Side-chain requirements for a nanobody against a DUF2190 protein

A site that mixes nonpolar side chains, charges of both signs and exposed backbone asks a binder to cover the nonpolar surface while compensating the polar groups for the water they lose. The site examined here, on a DUF2190 domain-containing protein from Pseudomonadota, posed this problem across several strands and loops.

Target sequence: MRNHGLVKTFFAAAAFEGYRIVKFGADDDTVALATAPADKSLGVVDMLGASAAGVSCDIVLTGIAEVEYGGPVTRNDDLTADAQGRAVVAASGNRIIGKAMATGVLGDIGSVLLDRGVAA

Starting nanobody: QVQLQESGGGLVQAGGSLRLSCAASAAVSSFRAVGWYRQAPGKERAAAAAAYSDGYTRAADSVKGRFTISRDNAKNTVYLQMNSLKPEDTAVYYCAALGRSPPRRLYWGQGTQVTVSS

Computed backbone of the complex, before any changes:
Amino acid sequence: MRNHGLVKTFFAAAAFEGYRIVKFGADDDTVALATAPADKSLGVVDMLGASAAGVSCDIVLTGIAEVEYGGPVTRNDDLTADAQGRAVVAASGNRIIGKAMATGVLGDIGSVLLDRGVAA
Amino acid sequence: QVQLQESGGGLVQAGGSLRLSCAASAAVSSFRAVGWYRQAPGKERAAAAAAYSDGYTRAADSVKGRFTISRDNAKNTVYLQMNSLKPEDTAVYYCAALGRSPPRRLYWGQGTQVTVSS
């Protein structure tokens, strides 16, 4: 389900698929793929992703975003980024992008309520 | 299972226009998102335009201002209006949709060829 609050346009540091978790890149207007649970995840890129470095991309910053799952996810799990910027269940101490709004499996386009923090 | 079928491709001269259609087997109003992707020879498939259930639409930088995605719920069809076509727009164009119900995957059409001659 898509019920985003704030969407902002950024420039991509590299190519990446749609529905992936991103973090800040080198400056205020640039995002890169989040690739680890320790990354300070910012939001989720929309369906379009980014086809190359330097192109504009829309990042969902608040509300409910669609995100690709990188493994089994149960509704209400805390989610973090895997090596491909997909959402996986966070372990204690991981940075989280938000809470799963839908149960799913690897490759599903699931839903996340964006609520950045650290998993307990 | 959702089936998507593209049509409207063909040969067009640079500067021309073309409208692609994507007929869906499920109600278009029920999709969370619909999009058009394209794959040029020797390149990876890339998104060109998307429309979301809240009415928000977006186009990639390379086609912004020239391509417009829209829906016609009565005809159960998604459109891509392509104006000011350039030879670099030559590609196979694919319709994609994200449904509201499981399985929560992108459904893809088979594609339609667009060729823009100079």

All structures and outcomes were computed rather than measured, with each effect inferred by comparing predicted interfaces. Every variant was made from and compared with the best design so far, called the template. Numbering is sequential along each chain and follows no antibody scheme. Target residues are identified as such, and all others belong to the binder.

(1) Variant G35R+L98R+L106Y showed a large loss in predicted affinity. In the template, L98 in CDR3 lay against target E66 and I109, while G35 in CDR1 and L106 in CDR3 only grazed target M47. The variant could not be placed reliably on the target. Crowding or misplaced charge may have been responsible, but no single substitution could be blamed.

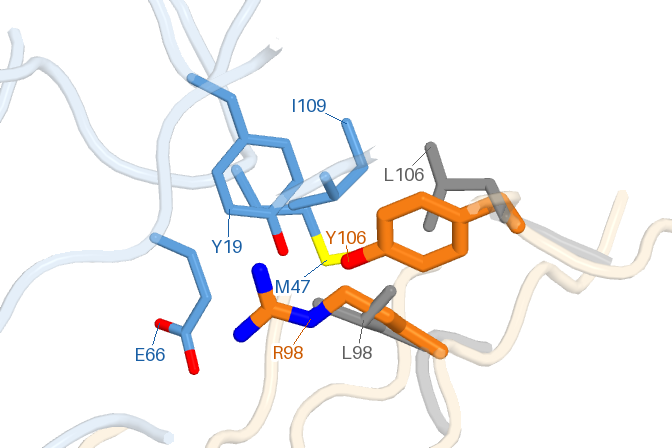
L98R and L106Y are overlaid on the template's pose near target Y19, M47, E66 and I109, with old side chains gray, new ones orange and target residues blue. Only one of the repeated predictions is pictured each time, with dashes for its possible hydrogen bonds; the text follows the consensus of the predictions, so the two can differ.

(2) There was reason to expect that A50Y+A59I made binding much weaker. Both positions lie in CDR2, where A50 had rested on target M47 and L48, and A59 had brushed target L48. No dependable binding mode emerged, possibly because tyrosine was too large for the space over this nonpolar pair.

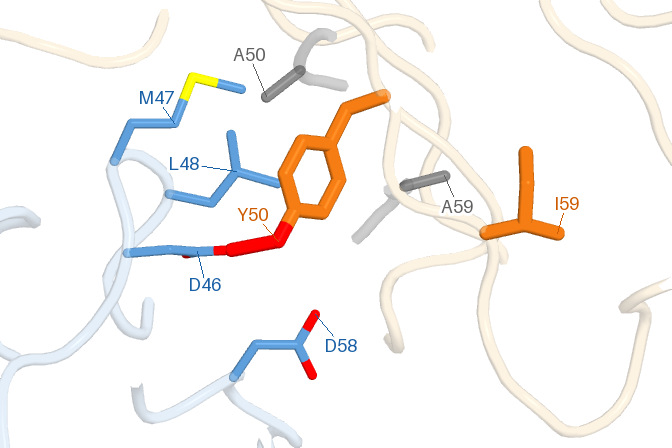
A50Y and A59I are shown with target D46, M47, L48 and D58.

(3) Carrying Y56I+R104F, the binder formed a predicted interaction that roughly matched the template's. Position 56 in CDR2 had no persistent contact before or after. In CDR3, F104 kept the backbone-to-backbone hydrogen bond with target I109, which needs no particular side chain, and added packing against that residue. Framework Y37 lost its hydrogen bond to the backbone of target M47, and the template was retained.

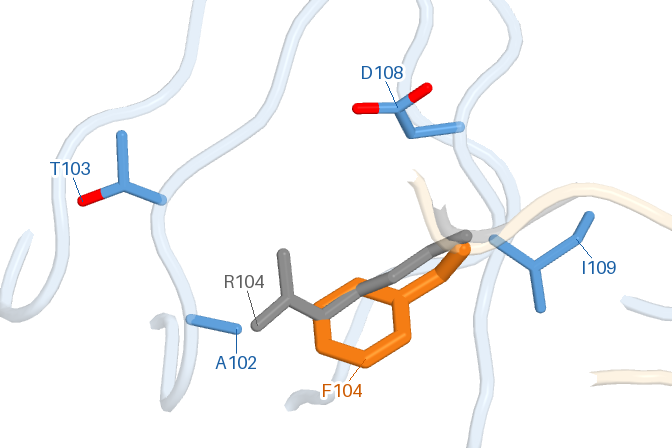
R104F is shown with target A102, T103, D108 and I109.

(4) For R32T+A33R+Y56Q, the computed verdict was greatly worsened binding. In CDR1, R32 had contacted target M1 and formed a salt bridge with target E66, while A33 lightly touched target Y19 and M47. Y56 had no stable partner. The variant's placement was uncertain, so removal of one arginine could not be separated from introduction of the other.

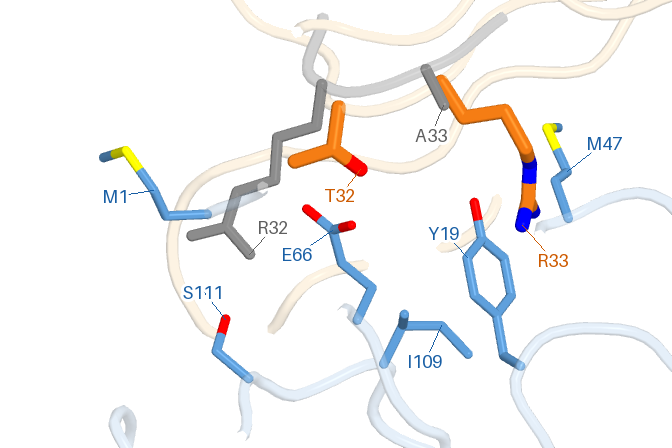
R32T and A33R are overlaid on the template's pose near target M1, Y19, M47 and E66.

(5) Set against the template, G35D+D54S was far inferior in modelled binding. D54 in CDR2 had formed a salt bridge with target R2 and a hydrogen bond with target H4. The variant gave up that carboxylate and introduced another beside nonpolar target M47. Either change might explain why no convincing complex was obtained.

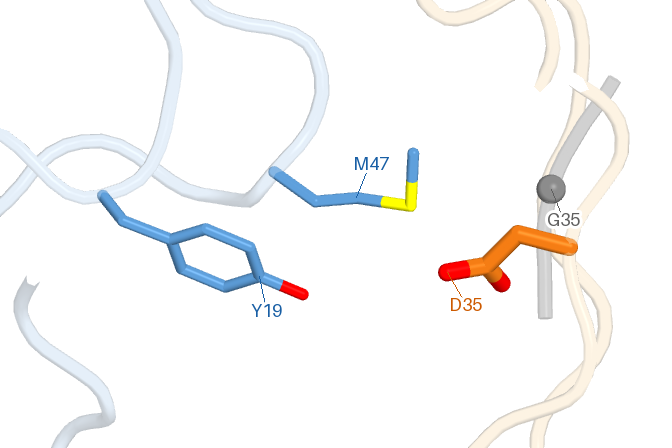
G35D is shown with target Y19 and M47.

(6) Variant G35P+R105T suffered a large loss in predicted affinity. R105 in CDR3 had hydrogen-bonded to the backbone of target L106 and G107 and paired with target D108. Threonine lacks the reach and charge for this, and proline may have distorted the backbone near target M47. The variant had no well-defined position on the target.

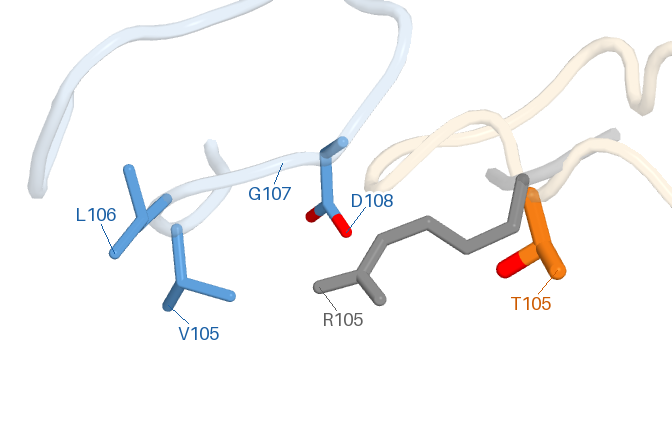
R105T is overlaid on the template's pose near target V105, L106, G107 and D108.

(7) Y56G+R58K was expected to make binding weaker. In CDR2, K58 preserved the salt bridges to target D46 and D58 but lost arginine's packing against target L48 and D58, suggesting that charge alone was insufficient. Position 56 still had no steady partner, although glycine may have loosened the loop. Nearby, Y52 lost its hydrogen bond to the backbone of target M47, and D54 its bond to target H4.

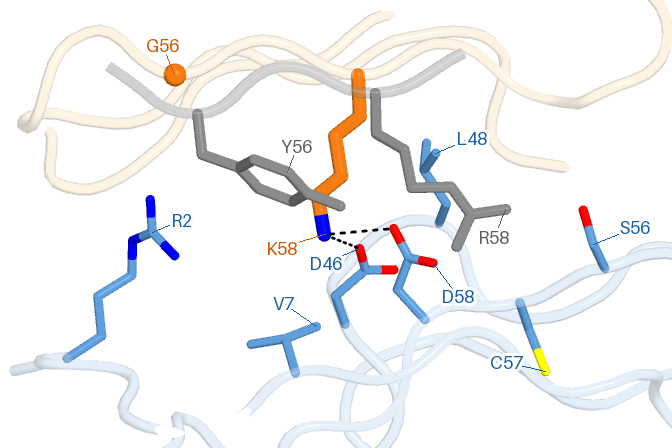
Y56G and R58K are shown with target R2, D46, L48 and D58.

(8) Carrying R32D+R104Q, the binder was predicted to interact more strongly than the template did. D32 gave up the salt bridge to target E66 and instead lay against target R2, hydrogen-bonding to its backbone. Q104 retained the backbone bond to target I109. In addition, L98 gained packing on target Y19, and P102 on target M1 and A102. These gains apparently outweighed the like charges of D32 and target E66, and the variant became the template.

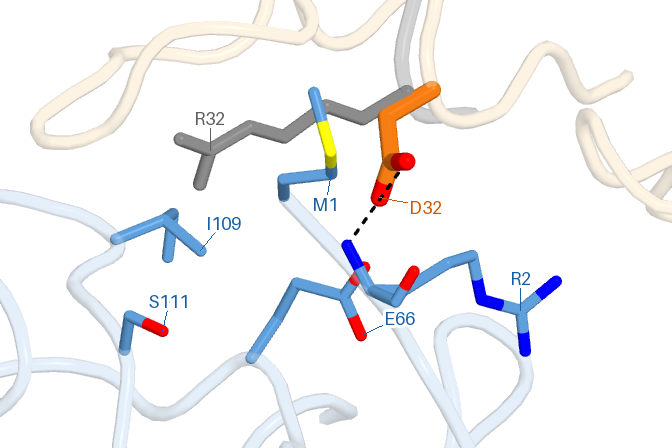
R32D is shown with target M1, R2 and E66.

(9) With D54T+A96P, modelled binding worsened sharply. T54 lost the salt bridge to target R2 and found no replacement, while Y52 lost its hydrogen bond to the backbone of target M47. Position 96 in CDR3 remained in marginal contact with target M47, although backbone strain from proline could also have contributed.

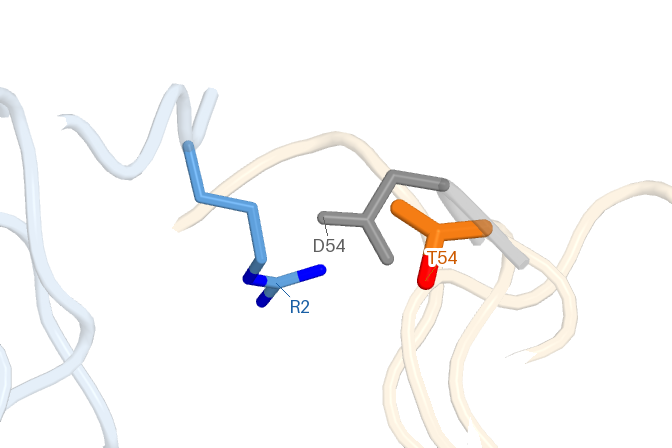
D54T is shown with target R2.

(10) Compared with the template, A50V+Q104R was superior in predicted binding and was carried forward. V50 covered target M47 and L48 as alanine had, perhaps filling the space more snugly. The restored R104 kept the backbone bond to target I109. D32 gained a hydrogen bond to the backbone of target M1, while some packing was lost, including that of L98 on target Y19. The contacts did not clearly explain the gain.

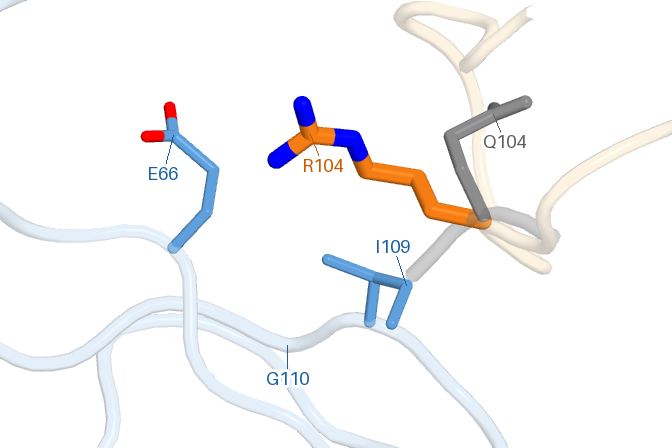
Q104R is shown with target E66, I109 and G110.

(11) Variant D32Y+V50A+D54G gave a large loss in computed affinity. It removed the carboxylates that had engaged the backbone of target M1 and the side chain of target R2, and it shrank the residue over target M47 and L48. No reliable complex remained from which to apportion the damage.

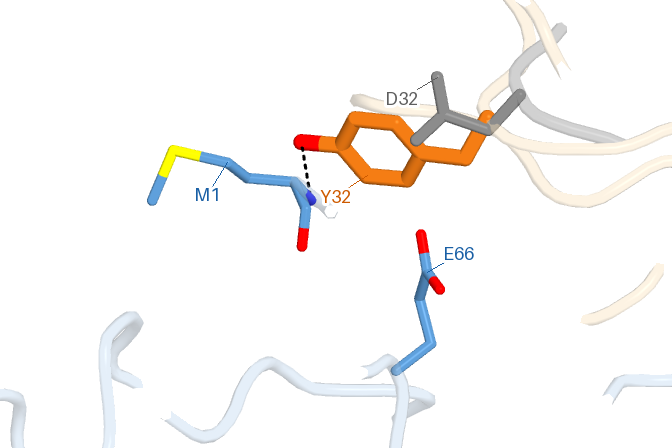
D32Y is shown with target M1 and E66.

(12) There was reason to expect weaker binding from D54N+R58K. This time K58 kept both the salt bridges to target D46 and D58 and the packing on target L48 and D58. N54, similar to aspartate in shape but neutral, scarcely contacted target R2, and D32 lost its bond to target M1. The missing charge at position 54 was a plausible cause, though it was not isolated.

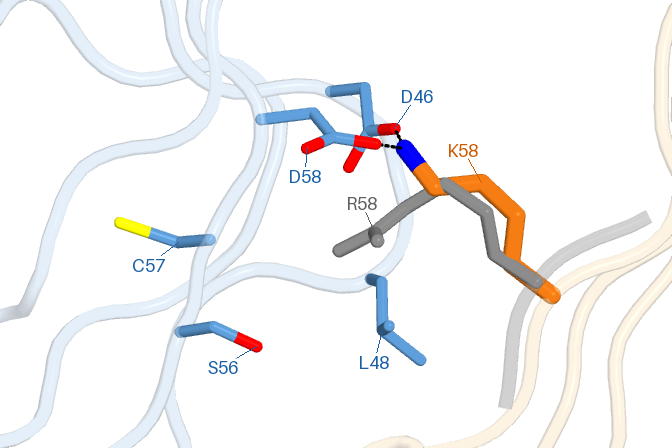
R58K is shown with target D46, L48 and D58.

(13) Carrying D54E+L98I, the binder formed a modelled interaction about equal to that of the template, which was retained. E54 preserved the salt bridge to target R2, consistent with charge mattering more than length there. I98 kept the contact with target I109 and added target Y19, while D32 shifted from target M1 to target R2, without evident net benefit.

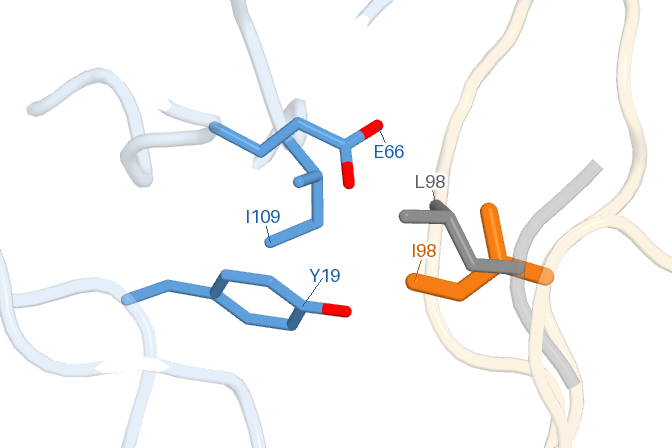
L98I is shown with target Y19, E66 and I109.

(14) For G35Y+Y56F, the predicted verdict was much worsened binding. G35 had only skimmed target M47, as Y56 had target R2 and D58, yet the variant could not be positioned with confidence. Arginine, aspartate, proline and tyrosine at position 35 had all accompanied large losses, suggesting a need for glycine's small size or backbone freedom.

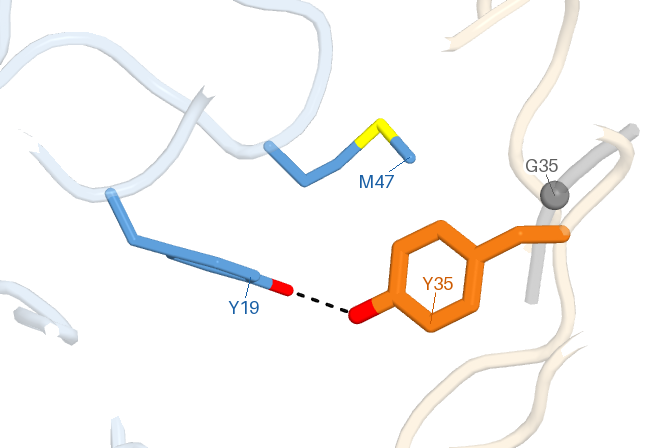
G35Y is shown with target Y19 and M47.

(15) Set against the template, V34Y+L98H+R100W was superior in computed binding and replaced it. H98 kept leucine's packing on target I109 and both packed against and hydrogen-bonded to target Y19, a combination suited to a polar ring. Position 34 in CDR1 still only grazed target M47, and W100 in CDR3 lost arginine's slight contact with target M1. Y52 gained packing on target H4 but lost it on target D46 and M47, along with its hydrogen bond to target D46. H98 offered the readiest explanation, although the substitutions were not tested separately.

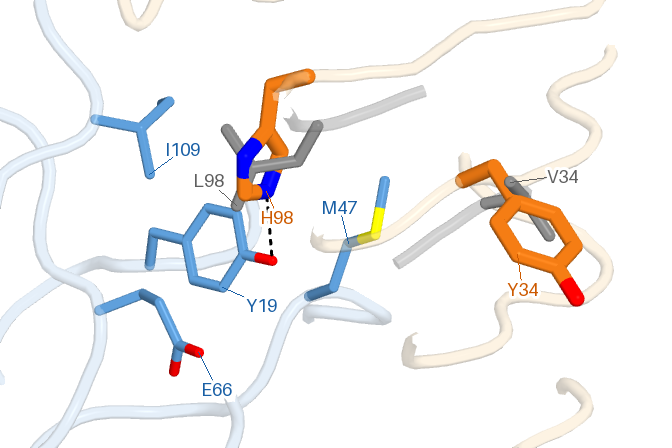
V34Y and L98H are shown with target Y19, M47, E66 and I109.

(16) Variant D32H+R58P showed a loss in predicted affinity. H32 exchanged the backbone bond to target M1 for packing on target R2 and E66, and a hydrogen bond to the latter replaced the like-charge pairing. P58, however, forfeited the salt bridges to target D46 and D58 and most of the contact with target L48, which probably outweighed any benefit.

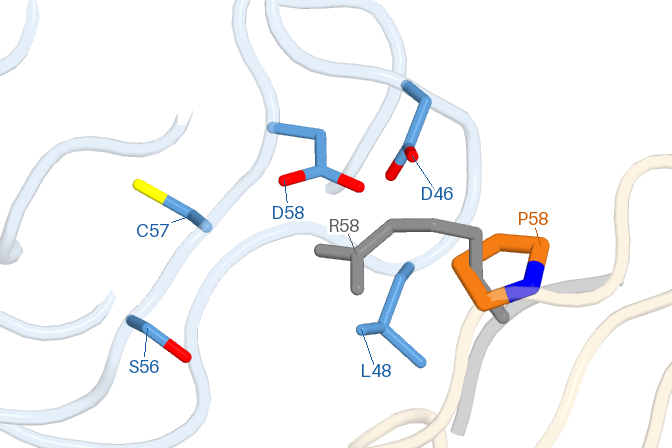
R58P is shown with target D46, L48 and D58.

The best design overall was variant 15, which differed from the starting nanobody by R32D+V34Y+A50V+L98H+R100W. It was predicted to bind far better than the start, and its interface was modelled with confidence.

Final nanobody: QVQLQESGGGLVQAGGSLRLSCAASAAVSSFDAYGWYRQAPGKERAAAAVAYSDGYTRAADSVKGRFTISRDNAKNTVYLQMNSLKPEDTAVYYCAAHGWSPPRRLYWGQGTQVTVSS

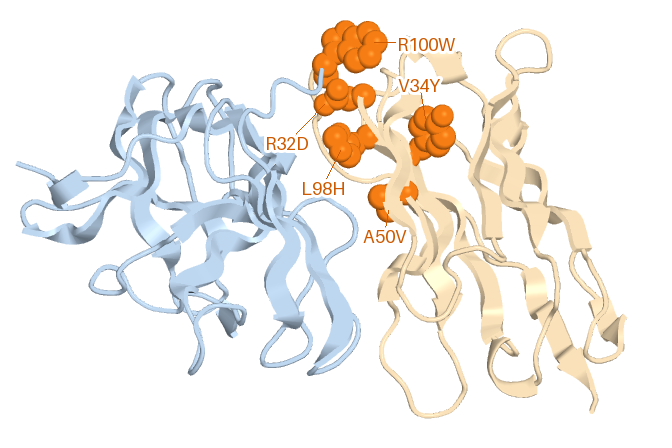
The final complex is shown with the target in pale blue, the binder in pale orange and side chains that differ from the start as orange spheres.

Because every variant combined substitutions, preferences at single positions remain inferences. Over target M47 and L48, the predictions favored a compact nonpolar residue such as valine at position 50, supported by framework Y37 and A47, with glycine retained at 35. Around this patch they favored complementary charges: an acid at 54 for target R2, arginine at 58 for target D46 and D58, and arginine at 105 for target D108 and the adjacent backbone.

Histidine at 98 suited target Y19 and I109, and aspartate at 32 suited the target's amino-terminal backbone despite nearby target E66. Y52, D61 and residue 104 hydrogen-bonded to the backbone of target M47, S56 and I109, respectively, with position 104 accepting varied side chains. The predictions disfavored variants that replaced G35, put an aromatic ring at 50, neutralized position 54, or gave up the arginine at 58 or 105.